The target is RsfS, the bacterial ribosomal silencing factor. The site centres on a strand near its C-terminus, and the binder is a nanobody. All structures and binding effects here come from computation, not measurement.

Target sequence: MDSQKVIELAAKAADDLKAIDIQIIQIDKVSSIADWILITEGLSDVQVRSIINSIEDRLNKKANIIPLRKEGVNEGKWALLDYGDIIINVFQPNERKFYELESFWSNGTLYKYSN

Starting nanobody: DVQLVESGGGLVQPGGSLRLSCAASGRIFSTADIGWFRQAPGKEREFIGAITPSGKWEYYALSEYGRFTISRDNSKNTLYLQMNSLRPEDTAVYYCAADPRGSGREPPYYDYWGQGTLVTVSS

Computed backbone of the complex, before any changes:
């Protein structure tokens, strides 16, 4: 399953748990870092963990992958799943505003998931 | 027969806002990604952003994200580009375009083009 289909599965899994403002950054084709960055928001540490668990389970069951690394899941303020080509970020609102991760890249495409 | 017609261009002051419209004819509006490009004098046509036929995904060149927003009105077969915090370097001809396959962000992927609407940002 290609990485674009995997990131779409992740977005759907996040949406199922009512994640807020799901955005995906496709990094410029010439970049050597991850191809896809998902950024979304949960309102509490509990919701952040639930969103992460939903994404992890969906990608395991539908794409047969496990993360190379997990960070911040227990604290639930900025949780990260690293799948190599795909990096998942789930923030609480204050942390999302503070880091402004969406603004880090100047080249590439930002996708916003609606309804 | 497919036609795309842009409107809403004009003169606006720096820091101002402007909303462009793209009226689509035929069935292209419900079956293609439709989006906006711009071309400043002496520069290549560059991608601003687009929206999928379902409206599920909006996507933007990162260089333009934050100031420009795309939306659609399916009842009027119309795509909009809301431009905020305009700067003199935003002066360009703005084009509406359609990509039936939804696979590209570069001009060669877009099969259908409007004639453009001029936006001038000047004090």
């Amino acid at each position: 399953m290609d990485s674009q289909k995997v990131i779409e599965l992740a977005a759907k899994a996040a949406d199922d748990l009512k994640a807020i403002d799901i955005q995906i950054i496709q990094i410029d084709k010439v970049s050597s870092i991850a191809d896809w960055i998902l950024i979304t928001e949960g309102l509490s540490d509990v919701q952040v963990r639930s969103i992460i668990n939903s994404i992890e389970d969906r990608l395991n069951k539908k794409a047969n992958i496990i993360p190379l690394r997990k960070e911040g899941v227990n604290e639930g303020k900025w949780a990260l799943l690293d799948y190599g080509d795909i990096i998942i970020n789930v923030f609480q609102p204050n942390e999302r505003k503070f880091y402004e991760l969406e603004s880090f890249w100047s080249n590439g495409t930002l996708y916003k998931y609606s309804n | 027969d497919v036609q795309l017609v842009e409107s809403g261009g004009g003169l606006v002051q720096p820091g101002g806002s402007l909303r462009l419209s793209c009226a689509a004819s035929g069935r292209i509006f419900s079956t293609a990604d439709i989006g906006w490009f711009r071309q400043a004098p002496g520069k290549e046509r560059e991608f601003i952003g687009a929206i999928t036929p379902s409206g599920k995904w909006e996507y933007y060149a990162l260089s333009e994200y934050g100031r420009f927003t795309i939306s659609r009105d399916n009842s009027k077969n119309t795509l909009y580009l809301q431009m905020n915090s305009l700067r003199p370097e935003d002066t360009a001809v703005y084009y509406c375009a359609a990509d039936p396959r939804g696979s590209g962000r570069e001009p060669p992927y877009y099969d259908y083009w409007g004639q453009g609407t001029l936006v001038t940002v000047s004090s």

Numbering runs sequentially along each chain, without an antibody scheme. At the start, binder K56, E58, Y60 and L62 form backbone hydrogen bonds with target S114, K112, L110 and G108, respectively. Binder W57 and Y59, both in CDR2, pack against the target, while R105 reaches over from CDR3. This design is the current lead until a mutant beats it.

## P100L/P108S

Is P100L/P108S predicted to be the better binder? No, it is comparable, and the current lead stays. Neither CDR3 position touches the target steadily, before or after, which may be why both prolines can go.

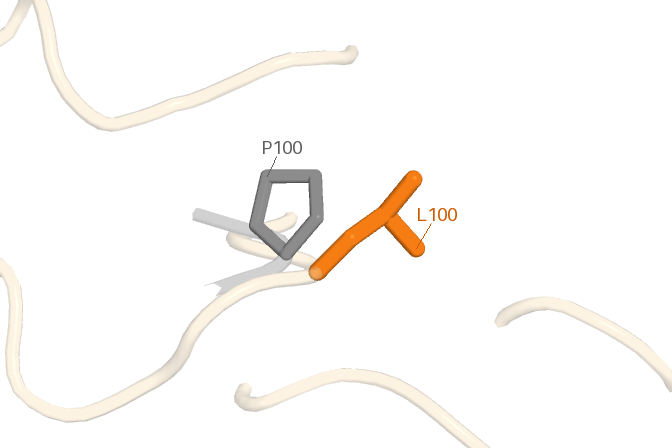
P100L, with the old side chain gray and the new orange; target residues, blue elsewhere, are too distant to appear. Dashes in these pictures mark polar contacts in a single prediction; the text goes by what most predictions agree on, which may be fewer bonds.

## T52D/Y109P

Would T52D/Y109P be expected to raise or lower binding? Lower it sharply. Neither binder T52 in CDR2 nor Y109 in CDR3 has a steady target contact, yet the mutant cannot be placed reliably. Lost contacts do not explain this; perhaps the new charge or proline distorts a loop.

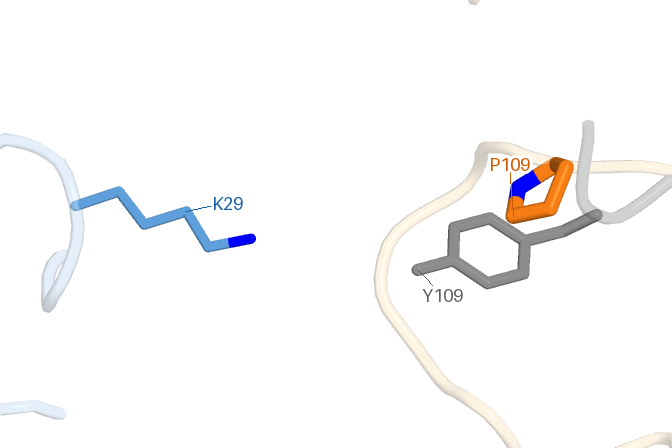
Y109P with target K29.

## G55A/Y59R

Should we prioritize G55A/Y59R? No, predicted binding falls. Binder G55 only grazes target S114, whereas Y59 rests against target T109 and Y111. The mutant's placement is uncertain. A charged arginine may suit that patch poorly, though losing glycine's flexibility could also matter.

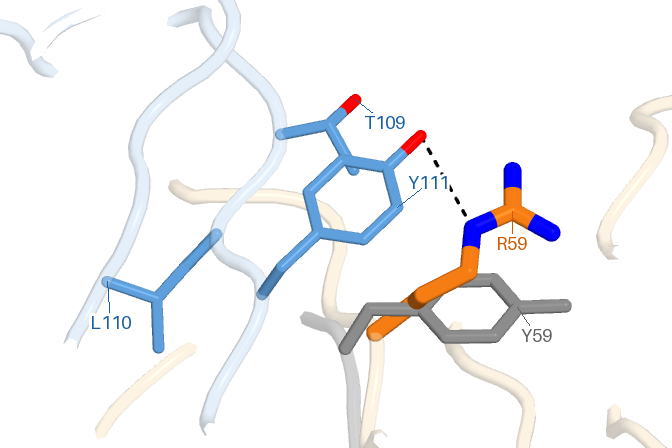
Y59R with target T109, L110 and Y111.

## W57P/R105Y

Is W57P/R105Y expected to enhance or reduce affinity? Reduce it greatly, leaving no dependable pose. Binder W57 lies against target A11, I24, Y111, K112 and Y113, and R105 hydrogen-bonds to target Q26, T109 and Y111. Proline offers little of tryptophan's surface, and tyrosine has fewer hydrogen-bond donors than arginine, so either could be responsible.

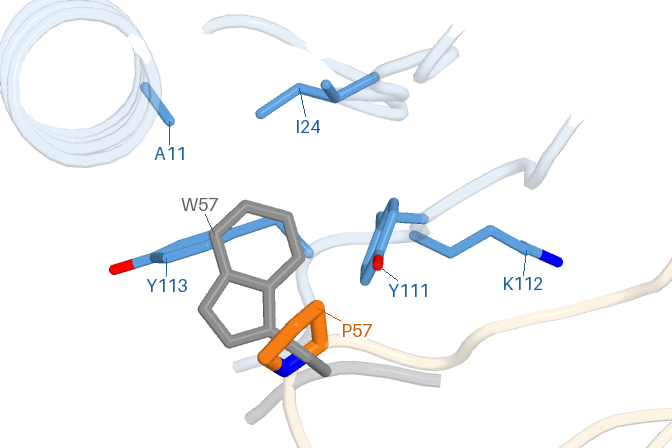
W57P overlaid on the earlier pose, with target A11, I24 and Y111 to Y113.

## K56N/Y59M

Does K56N/Y59M make a better predicted binder? No, a far worse one, with no clear docking position. In the current lead, K56 leans on target Y113, and Y59 on target T109 and Y111. Shorter asparagine and flexible methionine might pack less well there, but their effects cannot be separated.

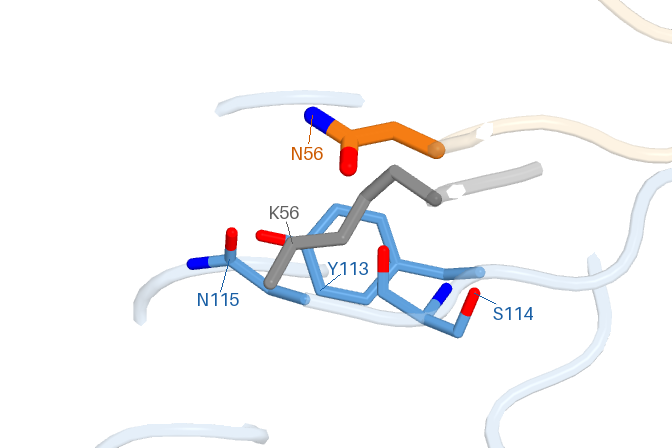
K56N with target Y113, S114 and N115.

## W57Y/Y59V

Which way should W57Y/Y59V move binding? Steeply down, the prediction says, and the pose becomes uncertain. Both original binder rings touch target Y111. Shrinking them together plausibly leaves too little surface against that tyrosine and its neighbours.

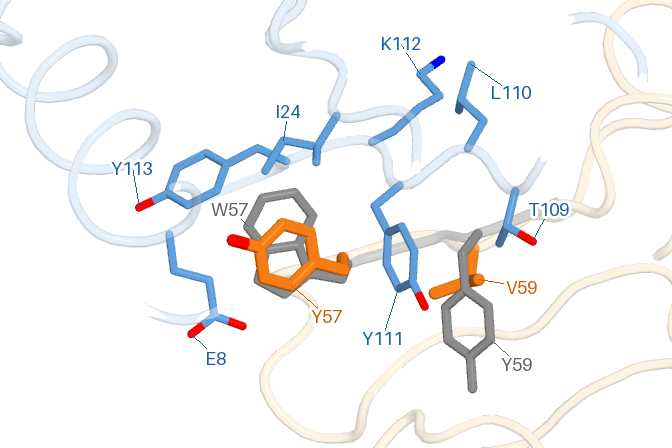
W57Y/Y59V with target E8, I24 and T109 to Y113.

## I28T/I34M

Does I28T/I34M deserve priority? No, computed binding drops heavily, and no reliable pose emerges. Neither CDR1 isoleucine has a lasting target contact, so the interface offers no explanation. The nanobody's internal packing may be disturbed.

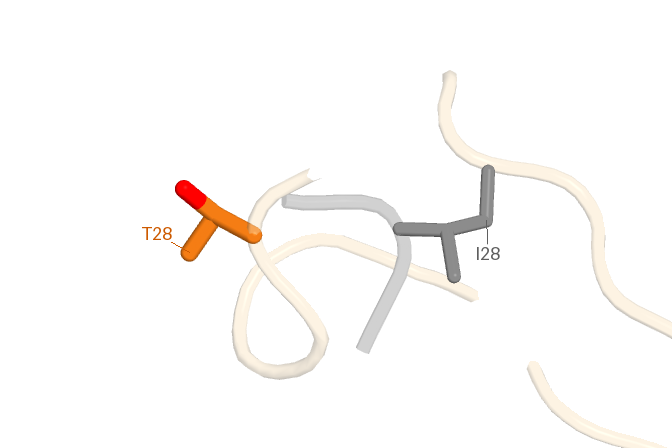
I28T overlaid on the earlier pose, with no target residue near enough to draw.

## K56F/E58P

Should we expect K56F/E58P to strengthen or weaken affinity? Weaken it severely, with the modelled placement in doubt. Binder K56 and E58 pair through their backbones with target S114 and K112. Proline lacks an amide hydrogen and fits strands poorly, making it the likelier culprit, although phenylalanine beside target Y113 is not cleared.

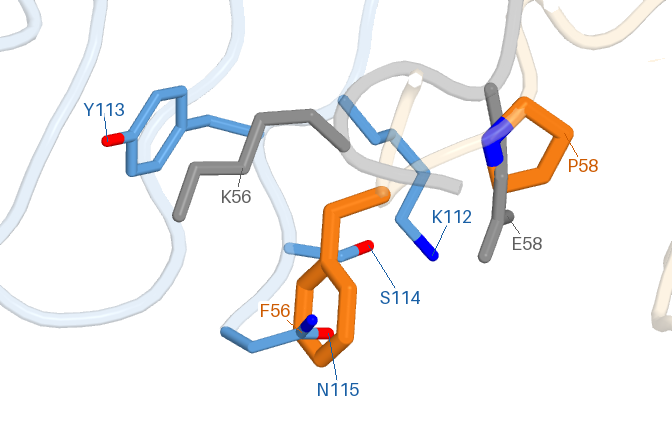
K56F/E58P overlaid on the earlier pose, with target K112 to N115.

## K56Q/W57M

Is K56Q/W57M predicted to bind better? No, worse, and its pose is unresolved. Both original binder residues touch target Y113, but W57 also spans across to target A11 and I24. A slender methionine probably cannot replace that broad ring, though neither mutation is isolated.

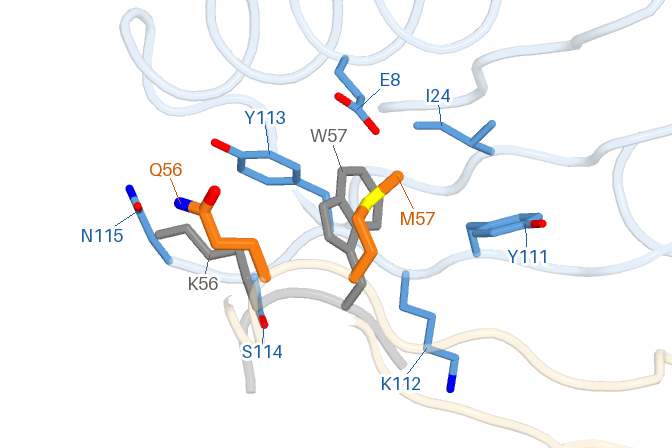
K56Q/W57M with target E8, I24 and Y111 to N115.

## K56T/Y59I

Would K56T/Y59I be expected to raise or lower binding? Raise it greatly, and this mutant becomes the current lead.

Binder T56 keeps lysine's packing on target Y113 and the backbone bond to S114. Binder I59 holds target Y111 but gives up T109. Nearby, binder E58 gains a hydrogen bond to target S114, and binder Y60 settles against target K112. Threonine and isoleucine are both beta-branched and favor extended backbones, so together they may seat this segment better along the target strand. Branching is no guarantee, given the earlier mutant containing valine.

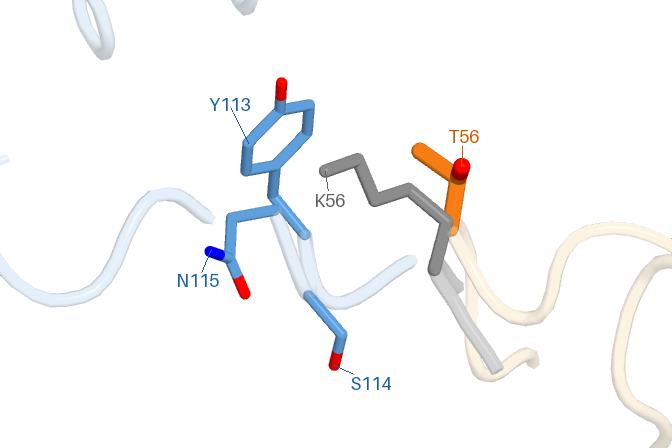
K56T with target Y113, S114 and N115.

## E58T/I59Y

Should E58T/I59Y move up the queue? No, predicted binding declines. Binder T58 keeps the backbone bond to target K112 but loses glutamate's bond to S114. Restored Y59 regains target T109, while binder Y60 slips off target K112. That pattern suggests isoleucine lets its neighbour pack better, although E58T may share the blame.

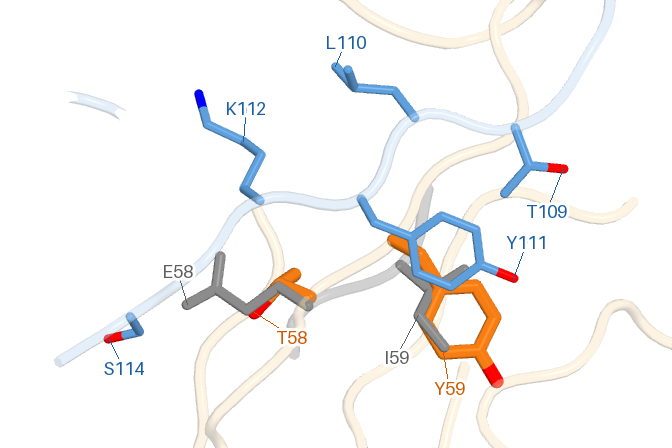
E58T/I59Y with target T109 to K112 and S114.

## W57Y/E106R

Is W57Y/E106R expected to enhance or reduce affinity? Reduce it. Binder Y57 picks up target E8 but loses A11 and K112. Binder E106 has a salt bridge with target K29; arginine instead puts positive charge beside that lysine, while packing on and hydrogen-bonding to target T109. Binder G104 gains a bond to target Y111, and E58 loses its bond to target S114. The smaller ring, the repulsion or both may outweigh the gains.

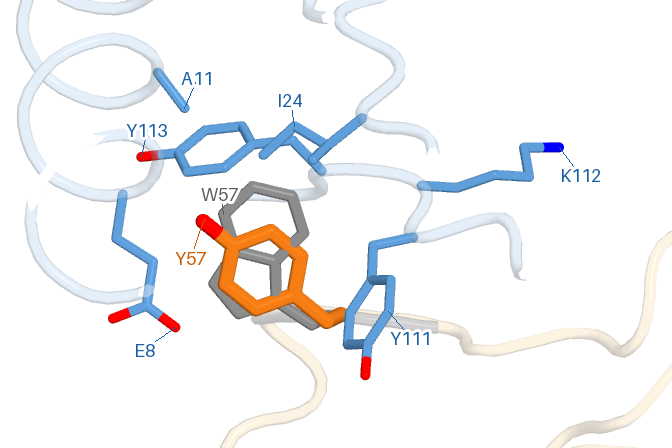
W57Y with target E8, A11, I24 and Y111 to Y113.

## T56H/R105T

Is T56H/R105T the stronger predicted binder? No, it is about level, so it is not kept. Binder H56 retains threonine's contacts, adding packing on target N115 and another bond to the S114 backbone. Binder T105 loses arginine's bond to target Y111, and E58 lets go of target S114. Gains and losses may cancel.

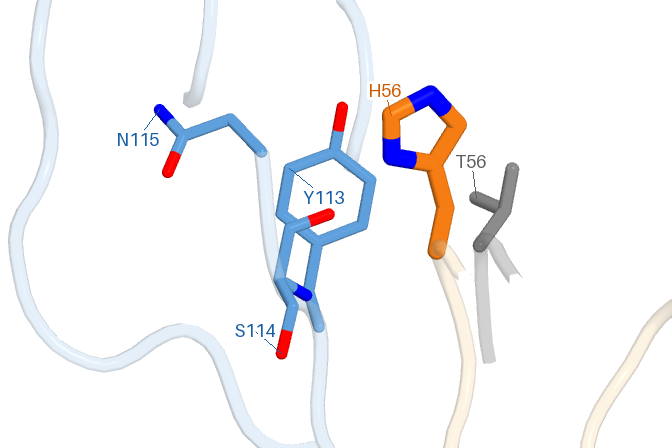
T56H with target Y113, S114 and N115.

## G55L/W57E

Would binding rise or fall with G55L/W57E? It is predicted to fall a long way, with no trustworthy pose. Glutamate brings charge to where binder W57 covers target A11, I24 and two tyrosines, probably a poor match. Leucine might also strain the binder's turn near target S114.

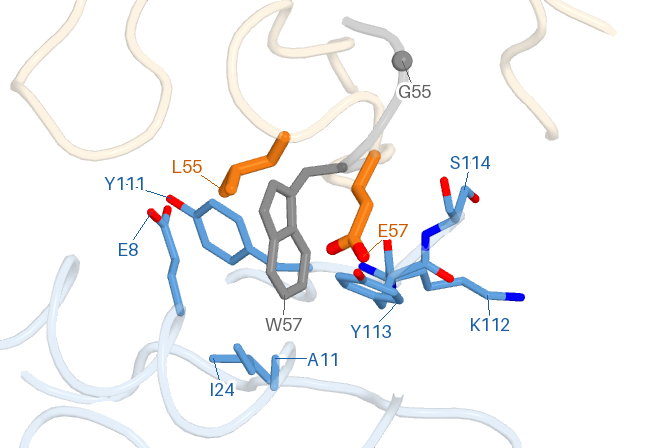
G55L/W57E overlaid on the earlier pose, with target A11, I24 and Y111 to S114.

## E58D/I59P

Is E58D/I59P worth prioritizing? No, modelled binding is much weaker and the docking unclear. Binder I59 touches target Y111 and sits between two residues that pair with the target backbone. Proline could kink that stretch, while shorter aspartate may fall short of target S114.

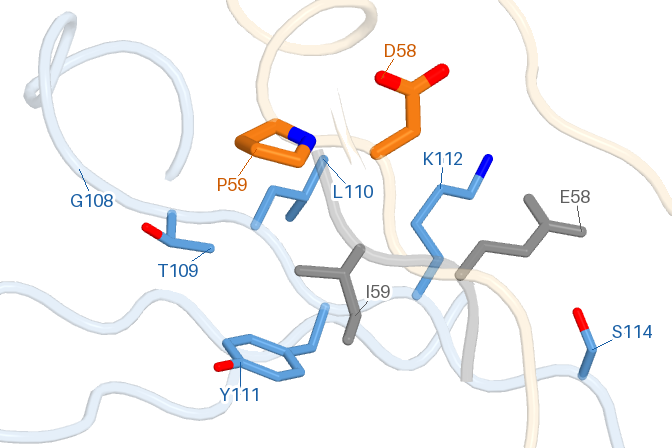
E58D/I59P overlaid on the earlier pose, with target G108 to K112 and S114.

## E58D/R105S

Is E58D/R105S expected to help or hurt affinity? Neither, and the current lead stands. Binder D58 keeps its backbone bond to target K112 but loses S114, which gains bonds from the backbones of binder G55 and T56. Binder S105 loses the bond to target Y111 and merely brushes T109. Aspartate's tolerance here points to proline as the previous mutant's problem.

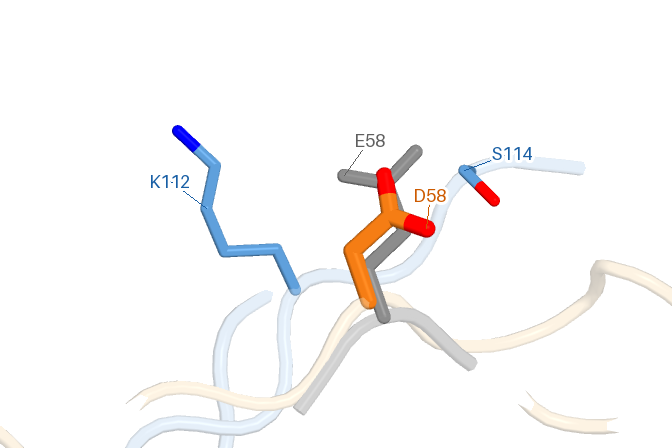
E58D with target K112 and S114.

## T56Q/E106G

Is T56Q/E106G predicted to be the better binder? Yes, and it becomes the current lead.

Binder Q56 keeps the existing packing and backbone bond, and its longer, amide-bearing side chain adds a hydrogen bond to target Y113. Binder G106 surrenders the salt bridge with target K29, but G104 now bonds through its backbone to target Q4, and R105 forms a salt bridge with target D2. Glycine may free CDR3 to reach the target's N-terminus, though either mutation could supply the gain.

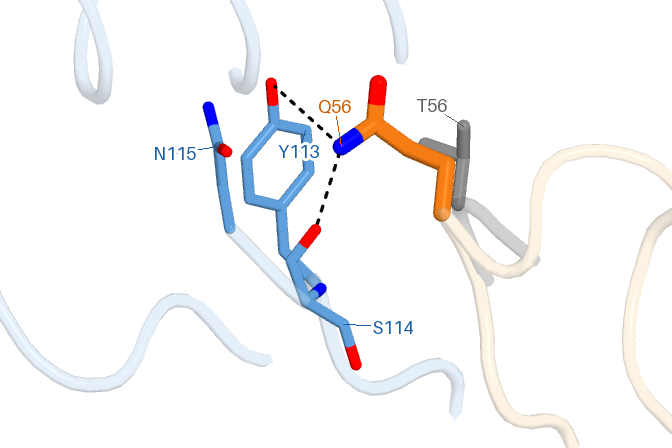
T56Q with target Y113, S114 and N115.

## Q56K/R105P

Would Q56K/R105P be expected to raise or lower binding? Neither, so it is not carried forward. Binder K56 keeps the packing and backbone pairing but loses the hydrogen bond to target Y113. Binder P105 trades target D2 and Q4 for packing on T109, and G104 releases target Q4. These polar contacts may be worth little, or the new packing may compensate.

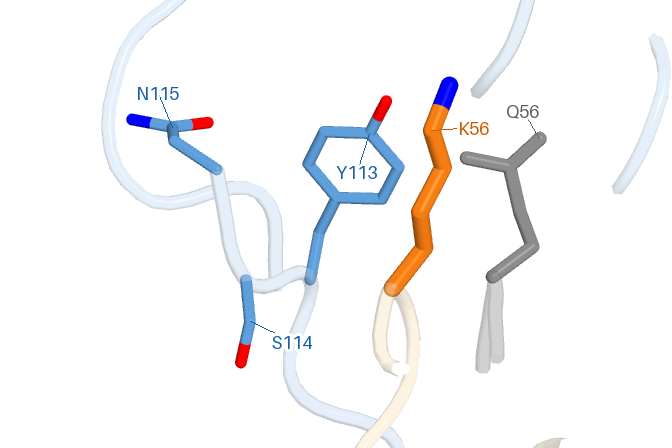
Q56K with target Y113, S114 and N115.

## What does RsfS want from a binder?

The best design carries K56Q/Y59I/E106G. It is predicted to bind far better than the start, with moderate confidence in its modelled interface.

Final sequence: DVQLVESGGGLVQPGGSLRLSCAASGRIFSTADIGWFRQAPGKEREFIGAITPSGQWEIYALSEYGRFTISRDNSKNTLYLQMNSLRPEDTAVYYCAADPRGSGRGPPYYDYWGQGTLVTVSS

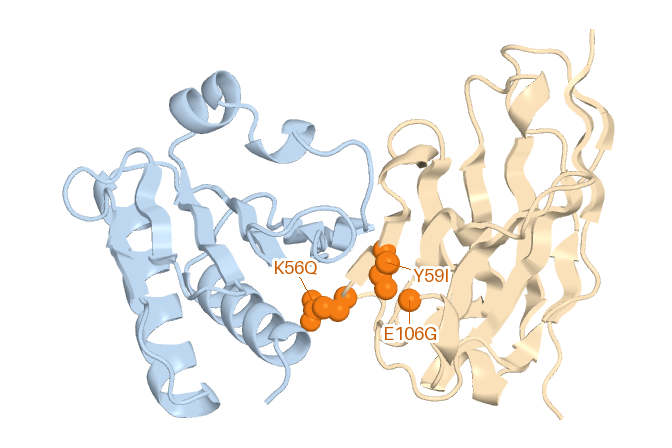
The final complex, with the target pale blue, the binder pale orange and side chains changed from the start as orange spheres.

The predictions favor an extended binder segment whose backbone at 56, 58, 60 and 62 pairs with the target, supported by framework Y60, L62 and Y65, none of which is varied here. They favor broad, aromatic tryptophan at 57, since every mutant replacing it fares worse, and hydrophobic isoleucine at 59 against target Y111. Binder position 56 accepts several polar side chains that pack on target Y113, and 58 accepts either acid. In CDR3, 105 is permissive, and glycine at 106 accompanies a gain.

They disfavor proline at 57 through 59, charge at 57 or 59, and possibly positive charge facing target K29. Even mutations away from the interface can be costly. Because all these mutations come in pairs, each single-position preference remains an inference.